The surface that the binder covered on its target, a bacterial SinR family protein, ran across two helices and onto the neighbouring strands and loops. It mixed hydrophobic side chains with acidic and polar groups and stretches of exposed backbone.

Target sequence: MSKIFLITYDLKEPGQDYSDLYEAIKGLGDWQHPLESVWMVKVNDFIVAQNIYDTLRPQIDENDLLFIVDITDRNRQGWLSKTVWTWLNKE

The starting design, a minibinder of 79 residues: LKGVEKFISNLTLGIKEQLPLLKKKIEKVIENGGDDEKEVEEVISLAEEIVQDLKSLPKMTKLYIKLQKKEKKKKKKNN

Predicted structure:
């Protein structure tokens, strides 16, 4: 009954305070931050990528890049911490 | 602003659907005396999802208020 979304960005203004973006991401649901520019969030089944995009878009500048993809039950592989893999495979 | 409103709306629709489903799953576990390990795990997992959804609501409400204040400042400055 839940989905996992991968959220990735390219923030073009080094040194700029993006804490509002990070707080918005953490507020979406249960989260992991496995890579510097990559977050993963678990949300209920009624949430789609557009909802997340529309929530996060106001927190970044027009030059910044933002990409969101539903990775629920997809073939996934990587070199990540055990904590992240346990979180991903739970359920 | 509109994005956060839509997110909150869909989040609350999910919670509204999840609660009766949780009740039904609990009734099934009780009916079967807790003997089906998969049924028990489903109750636990769904309850944890609802808890997380409820935790997200105040965070998204704070975000909405923050964005609404920015919008009021923008209007006042442009007038």

Every structure and every statement about binding here came from computation, not from experiment.

In the binder's first helix, Phe7 lay against target Leu28, Ile47 and Asn51, while Asn10, Leu13 and Glu17 gathered around target Phe46. In its second helix, Ser56 and Met60 met target Gly27 and Leu28, and Lys66 and Lys70 paired with target Asp20. Each variant was made from the best design so far, the incumbent, and compared with it. All mutations were in the binder.

Ile15→His with Leu21→Tyr, both in the first helix, was predicted to bind far more weakly. Ile15 had only grazed target Asn44, whereas Leu21 had rested on target Met1. The variant could not be placed reliably on the target, so its contacts were unknown. Exchanging two aliphatic side chains for more polar rings may have disturbed the binder's own packing.

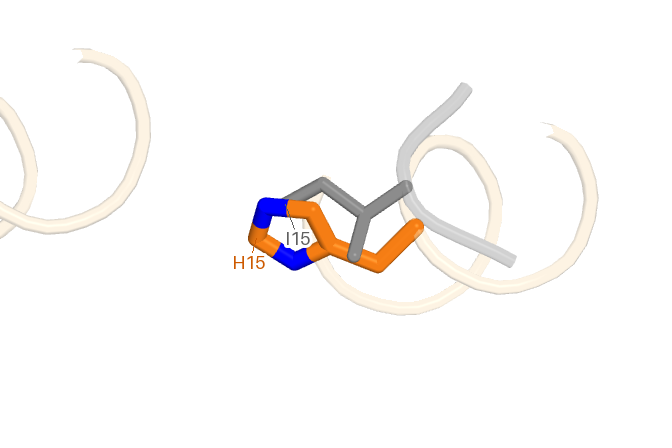
Ile15→His laid onto the incumbent's pose, with the old side chain in gray and the new in orange; target residues, blue in other close-ups, are too distant to be drawn. Each close-up shows one of several predicted models, with close polar atoms joined by dashes; the text goes by what most predictions agree on, which may be fewer bonds.

Phe7→His, Leu11→Pro and Leu13→Gln together gave a much lower predicted affinity. Phe7 had covered target Leu28, Ile47 and Asn51, Leu13 had leaned on target Phe46, and the backbone of Leu11 had hydrogen-bonded to target Asn44. No dependable complex emerged. Two hydrophobic contact residues had become polar and a proline had entered the first helix, and any of these changes could have been responsible.

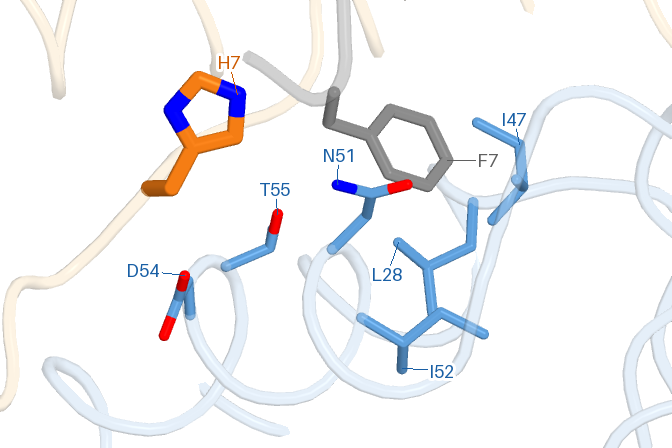
Phe7→His laid onto the incumbent's pose, among target residues including Leu28, Ile47 and Asn51.

The pairing of Phe7→Met with Lys66→Trp was expected to hurt binding, and it left the binder's position uncertain. Methionine remained hydrophobic but lacked the broad ring that had lain on target Leu28 and Ile47. Tryptophan, in the second helix, had no charge with which to maintain the salt bridge to target Asp20.

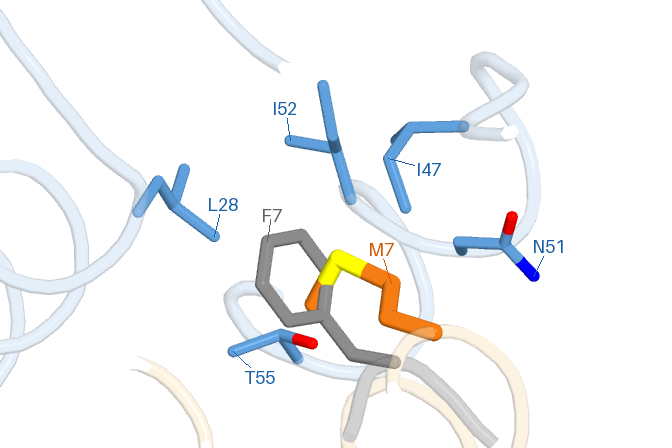
Phe7→Met with target Leu28, Ile47, Asn51, Ile52 and Thr55.

With Glu17→Leu and Met60→Arg, predicted affinity was far lower. Glu17 had flanked target Phe46, and Met60 had lain over target Gly27 and Leu28. The model settled on no trustworthy arrangement. One plausible cost was bringing arginine's charge to an uncharged patch, although the change beside Phe46 could also have mattered.

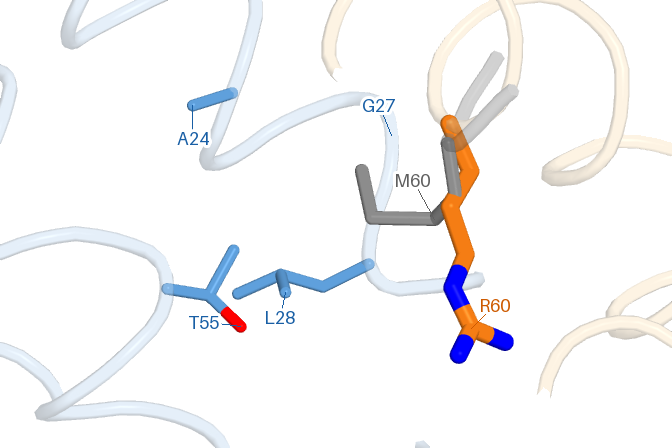
Met60→Arg superimposed on the incumbent's pose, with target Ala24, Gly27, Leu28 and Thr55.

A variant carrying Ser45→Arg and Ser56→Trp in the second helix was predicted to bind much more weakly. Ser45 had scarcely reached target Glu91, but Ser56 had hydrogen-bonded to the backbone of target Gly27 and Leu28. Because serine is short, such bonds imply a close approach, probably too close for an indole ring. The new geometry was too uncertain to confirm this.

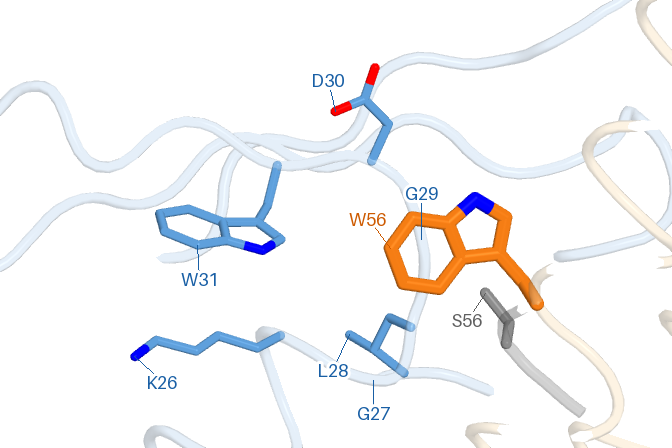
Ser56→Trp beside the target stretch from Lys26 to Trp31.

Leu13→Trp and Ser56→His were together expected to hurt badly, and no convincing binding mode was found. Histidine can form hydrogen bonds, but its ring may not have fitted where serine met the target backbone. The larger side chain at position 13 might also have crowded target Phe46.

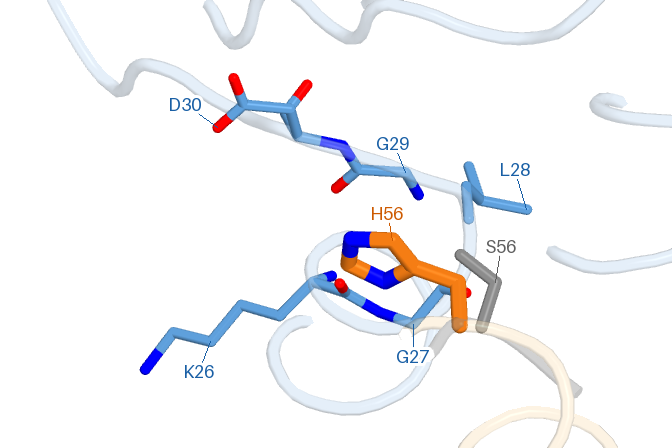
Ser56→His with target Lys26, Gly27, Leu28, Gly29 and Asp30.

Ser56→Leu, Met60→Ser and Leu63→Ala lowered predicted affinity sharply. Leucine removed the hydroxyl that had bonded to the target backbone, while the other mutations shortened side chains that had covered target Gly27, Leu28 and Ala24. The complex was poorly defined, perhaps because three successive turns of the second helix had lost their fit. The starting design remained the incumbent.

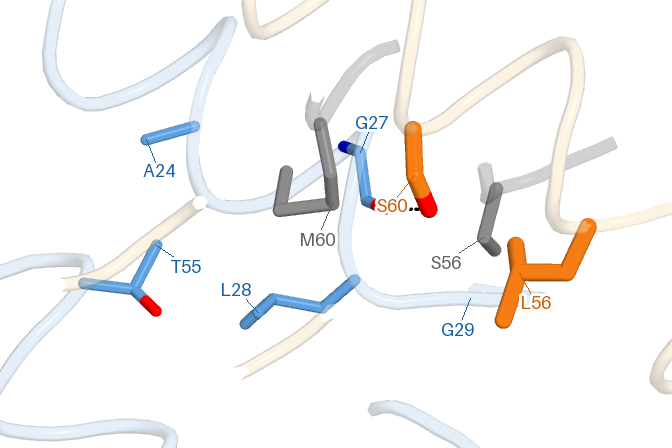
Ser56→Leu and Met60→Ser with target Ala24, Gly27, Leu28, Gly29 and Thr55.

Gln18→Asp with Glu49→Asp was predicted to bind more tightly. In the second helix, Glu49 had sat near the like charge of target Glu91. The shorter aspartate instead hydrogen-bonded to the backbone of target Met1, which may have exchanged a repulsion for an attraction. Position 18 lost its faint contacts with target Met1 and Asn44, and the backbone hydrogen bond to Asn44 passed from binder Leu11 to Asn10. Both mutations were carried forward.

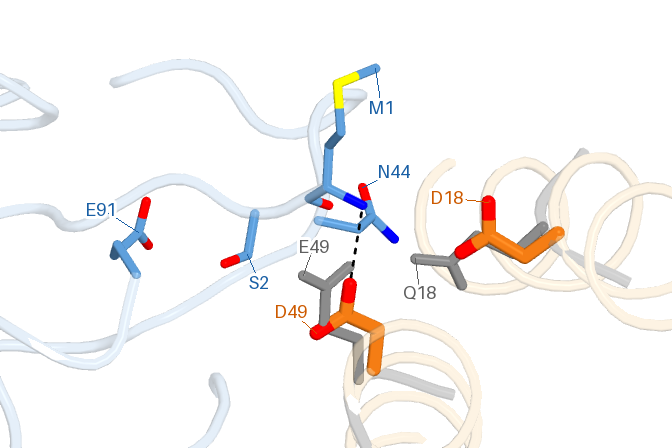
Glu49→Asp and Gln18→Asp with target Met1, Ser2, Asn44 and Glu91.

After Asn10→Val and Leu63→Phe, predicted affinity was higher. Valine gave up hydrogen bonds to target Asn44, Phe46 and Asn51 but stayed against Phe46 and Ile47, which suit a nonpolar neighbour. Leu63 had made only glancing contacts in the incumbent, whereas the phenyl ring spread over target Asp20, Glu23, Ala24 and Gln59. Either change could have supplied the gain.

Elsewhere, binder Asp18 bonded to target Asn44, and binder Lys66 and Lys70 gained salt bridges to target Glu23 and Asp20, respectively. Binder Val4 drew back from target Thr55, and binder Ser56 and Met60 from target Leu28. This variant became the incumbent.

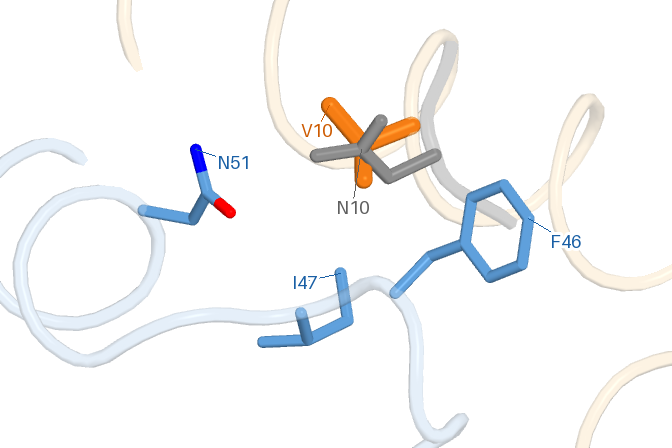
Asn10→Val with target Phe46, Ile47 and Asn51.

The combination of Lys6→Met, Pro20→Ile and Lys70→Arg was expected to help, and it was retained. Contacts at the mutated positions did not explain why: position 6 still brushed target Asn51, position 20 had no lasting partner, and arginine kept the salt bridge to target Asp20. Removing a proline may have steadied the first helix. Binder Leu11 now met target Asn44, and binder Asp18 and Ser56 gained hydrogen bonds to the target backbone at Met1 and Leu28, respectively.

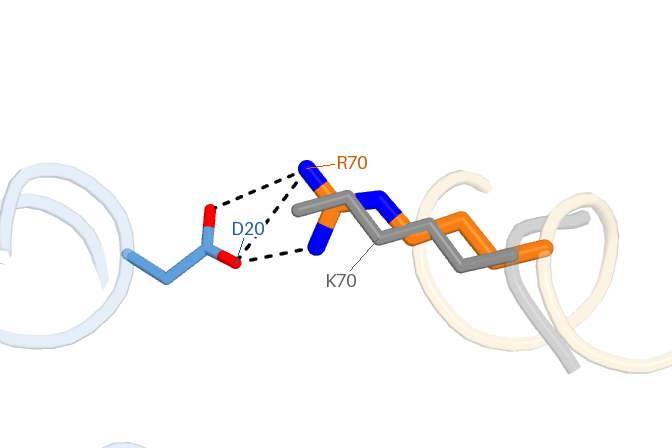
Lys70→Arg with target Asp20.

Glu17→Thr plus Met60→Ser produced a variant predicted to bind far more weakly, with no well-defined place on the target. Both mutations shortened contacting side chains, one beside target Phe46 and the other over target Gly27. These positions had now fared poorly with two different pairs of replacements, suggesting that at least one original side chain was important.

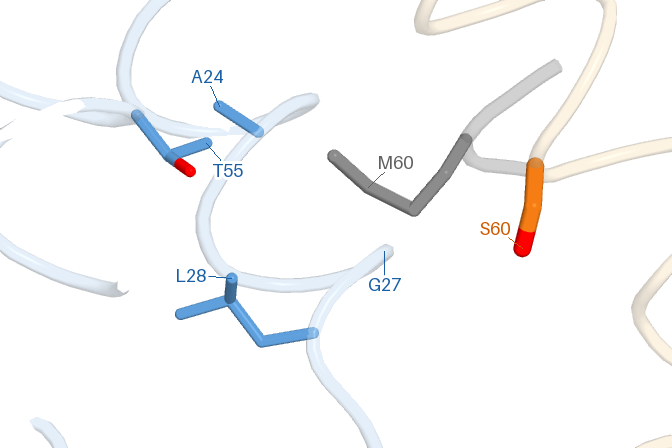
Met60→Ser laid onto the incumbent's pose, with target Ala24, Gly27, Leu28 and Thr55.

For Gly3→Ser, Val4→Ile and Asp49→Glu, predicted affinity was much lower. Position 3 traded a backbone hydrogen bond to target Thr55 for bonding and packing at target Asp54, while position 4 still only skimmed Thr55. Glu49 bonded to the backbone of target Met1 and Ser2, where the incumbent's aspartate had made light contact. These added contacts did not account for the loss, although it was consistent with the earlier gain when aspartate entered position 49.

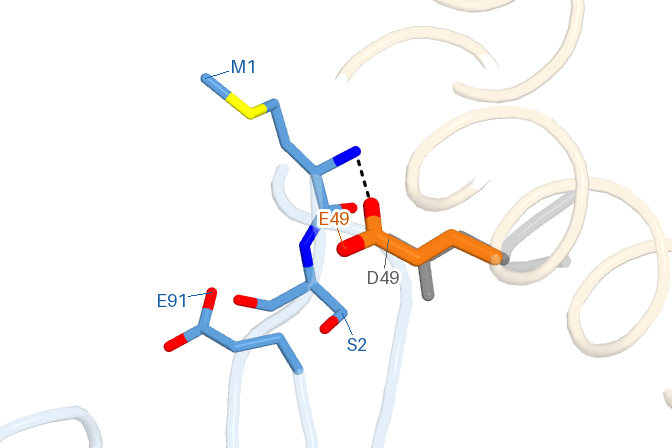
Asp49→Glu with target Met1, Ser2 and Glu91.

Glu41→Lys, Asp53→Ser and Pro58→Gly, all in the second helix, gave a variant predicted to bind more tightly. Serine kept the hydrogen bond to target Asn44 with less bulk and no charge, and binder positions 41 and 58 had no persistent target contact before or after. Binder Asp49 took over from Asp18 in bonding to the backbone of target Met1, and binder Ser56 lost a bond to target Gly29. The contacts offered no clear cause, though losing a helical proline may have relieved strain. All three mutations passed into the incumbent.

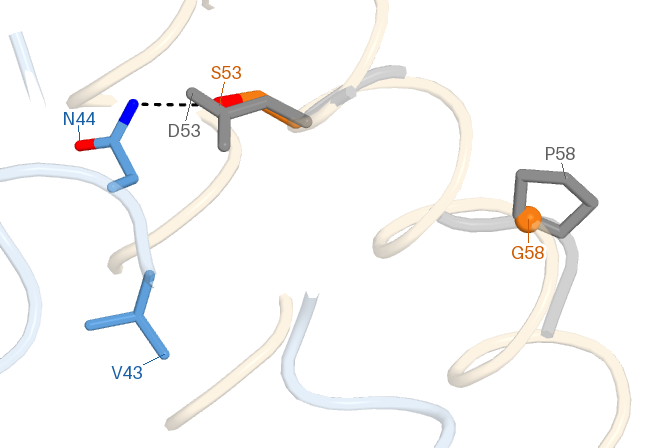
Asp53→Ser and Pro58→Gly with target Val43 and Asn44.

Gly14→Val with Lys59→Ser was expected to hurt considerably. Valine pressed on target Asn44 and Phe46, which glycine had hardly touched, but binder Phe7, Val10 and Leu11 lost their respective contacts with target Asn51, Phe46 and Asn44. The added bulk may have wedged the first helix away. Ser59 kept little of lysine's contact with target Gly27, and new packing of binder Met60 against target Leu28 and Thr55 did not compensate.

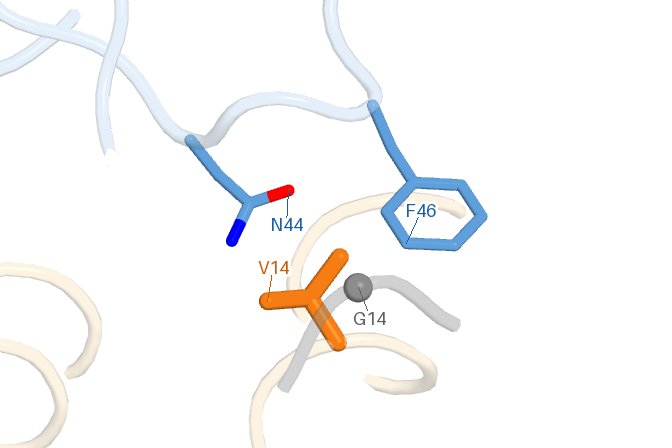
Gly14→Val with target Asn44 and Phe46.

Met6→Tyr and Phe63→Trp led to a far lower predicted affinity. Tyrosine settled more fully on target Asn51, and tryptophan covered the same target residues as phenylalanine. Binder Lys59 and Met60 gained contacts, but binder Lys66 lost its salt bridge to target Asp20. The larger ring at position 63 may have disrupted that pairing, though the contacts alone hardly explained so large a decline.

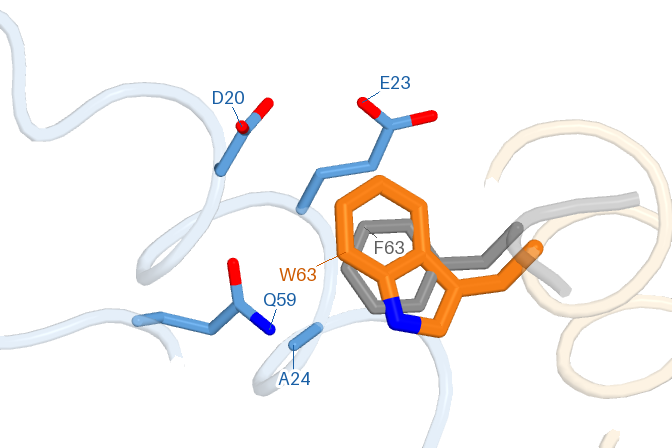
Phe63→Trp with target Asp20, Glu23, Ala24 and Gln59.

The variant with Phe7→Ile, Ser56→Gly and Phe63→Tyr was predicted to bind much more weakly, and its orientation on the target was unresolved. It lacked both the ring that had covered target Leu28 and Ile47 and the hydroxyl that had bonded to the target backbone. It also added a polar group to the ring beside target Ala24. The three effects could not be separated.

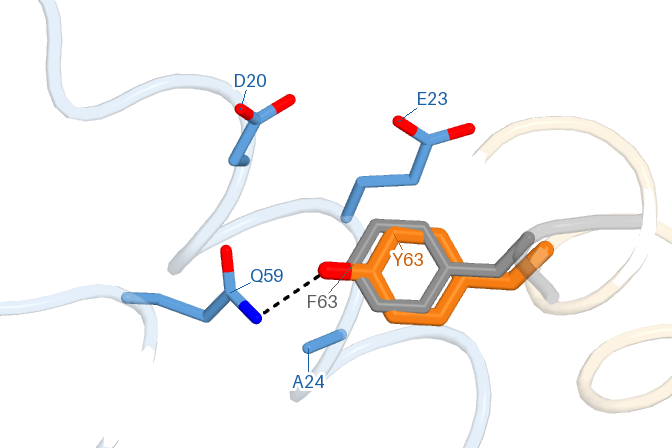
Phe63→Tyr with target Asp20, Glu23, Ala24 and Gln59.

Asp49→Tyr, Ser56→Gln and Arg70→Glu were expected to hurt severely. Tyrosine kept the bond to target Met1 and added others to target Asn44 and Asp45. Glutamine, however, merely lay against target Leu28 and Gly29 without serine's hydrogen bonds, and Glu70 faced target Asp20 with a like charge in place of a salt bridge. Binder Phe63 also slipped from target Asp20 and Gln59. These losses probably outweighed anything tyrosine offered.

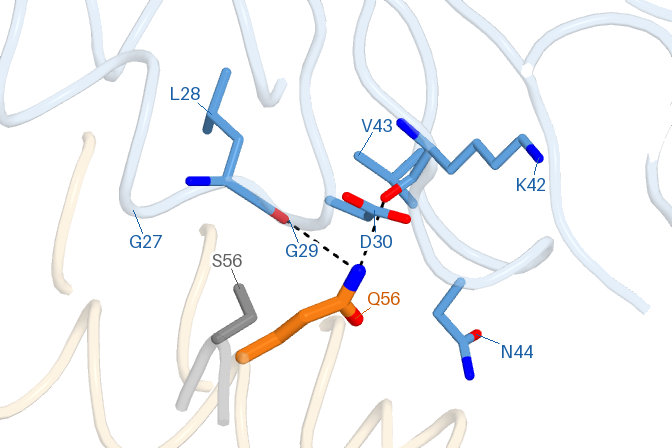
Ser56→Gln among target residues including Gly27, Leu28, Gly29 and Asn44.

With Gly3→Tyr and Asp18→Asn, the binder was predicted to bind far more weakly. Tyrosine lay on target Asp54 and Pro58, whereas glycine had only brushed target Asp54 and Thr55. Asparagine kept the bond to target Asn44 and added one to target Asp45, and binder Lys59 bonded to the backbone of target Lys26. The contacts left this result unexplained.

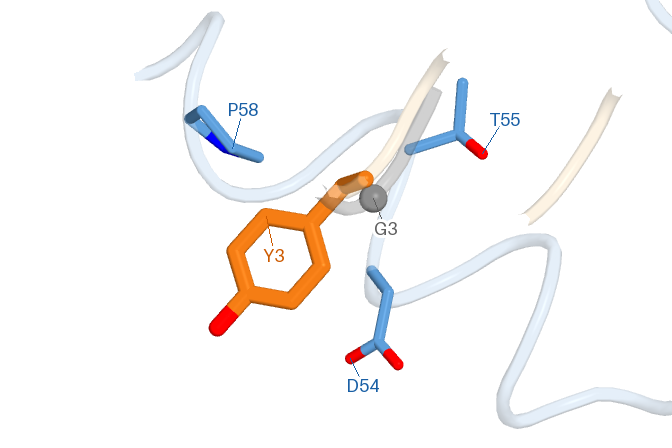
Gly3→Tyr with target Asp54, Thr55 and Pro58.

The best design overall combined Lys6→Met, Asn10→Val, Gln18→Asp, Pro20→Ile, Glu41→Lys, Glu49→Asp, Asp53→Ser, Pro58→Gly, Leu63→Phe and Lys70→Arg. It was predicted to bind far more tightly than the starting design, and its interface was modelled with confidence.

Final sequence: LKGVEMFISVLTLGIKEDLILLKKKIEKVIENGGDDEKEVKEVISLAEDIVQSLKSLGKMTKFYIKLQKREKKKKKKNN

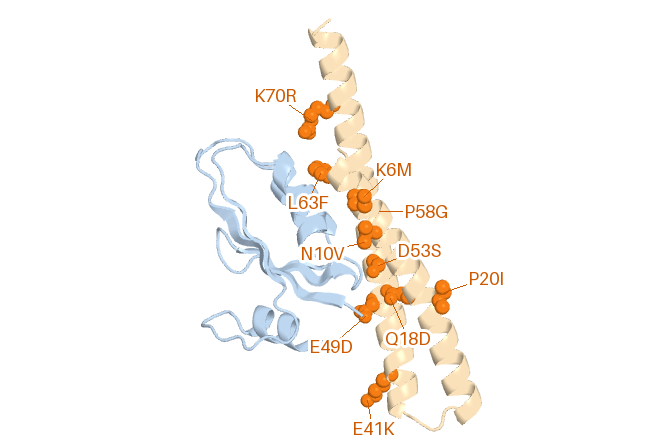
The whole final complex, with the target in pale blue, the binder in pale orange and the side chains that differ from the start as orange spheres.

Because mutations always came in groups, the preferences of single positions remained inferences. On the binder's first helix, the predictions favored a largely hydrophobic face, with Phe7 over target Leu28, Ile47 and Asn51, and with Val10, Leu13 and Glu17 around target Phe46. Glycine at position 14 appeared to leave room for that approach. Short polar side chains suited the adjoining surface, where binder Asp18 and Ser53 bonded to target Asn44 and binder Asp49 to the backbone of target Met1.

Farther along the second helix, the predictions favored serine at position 56 against the backbone of target Gly27 and Leu28, with the long side chains of binder Lys59 and Met60 covering Gly27. They also favored phenylalanine at position 63 over target Ala24 and its neighbours, and positive charges at positions 66 and 70 facing the acidic patch of target Asp20 and Glu23.

The changes to avoid were those found in variants of lower predicted affinity: replacing binder Phe7, Ser56 or Met60, enlarging Gly3, Gly14 or Phe63, putting proline into a contacting helix, and setting a negative charge opposite target Asp20. Extra contacts alone were a poor guide, since several variants gained them and were still predicted to bind much more weakly.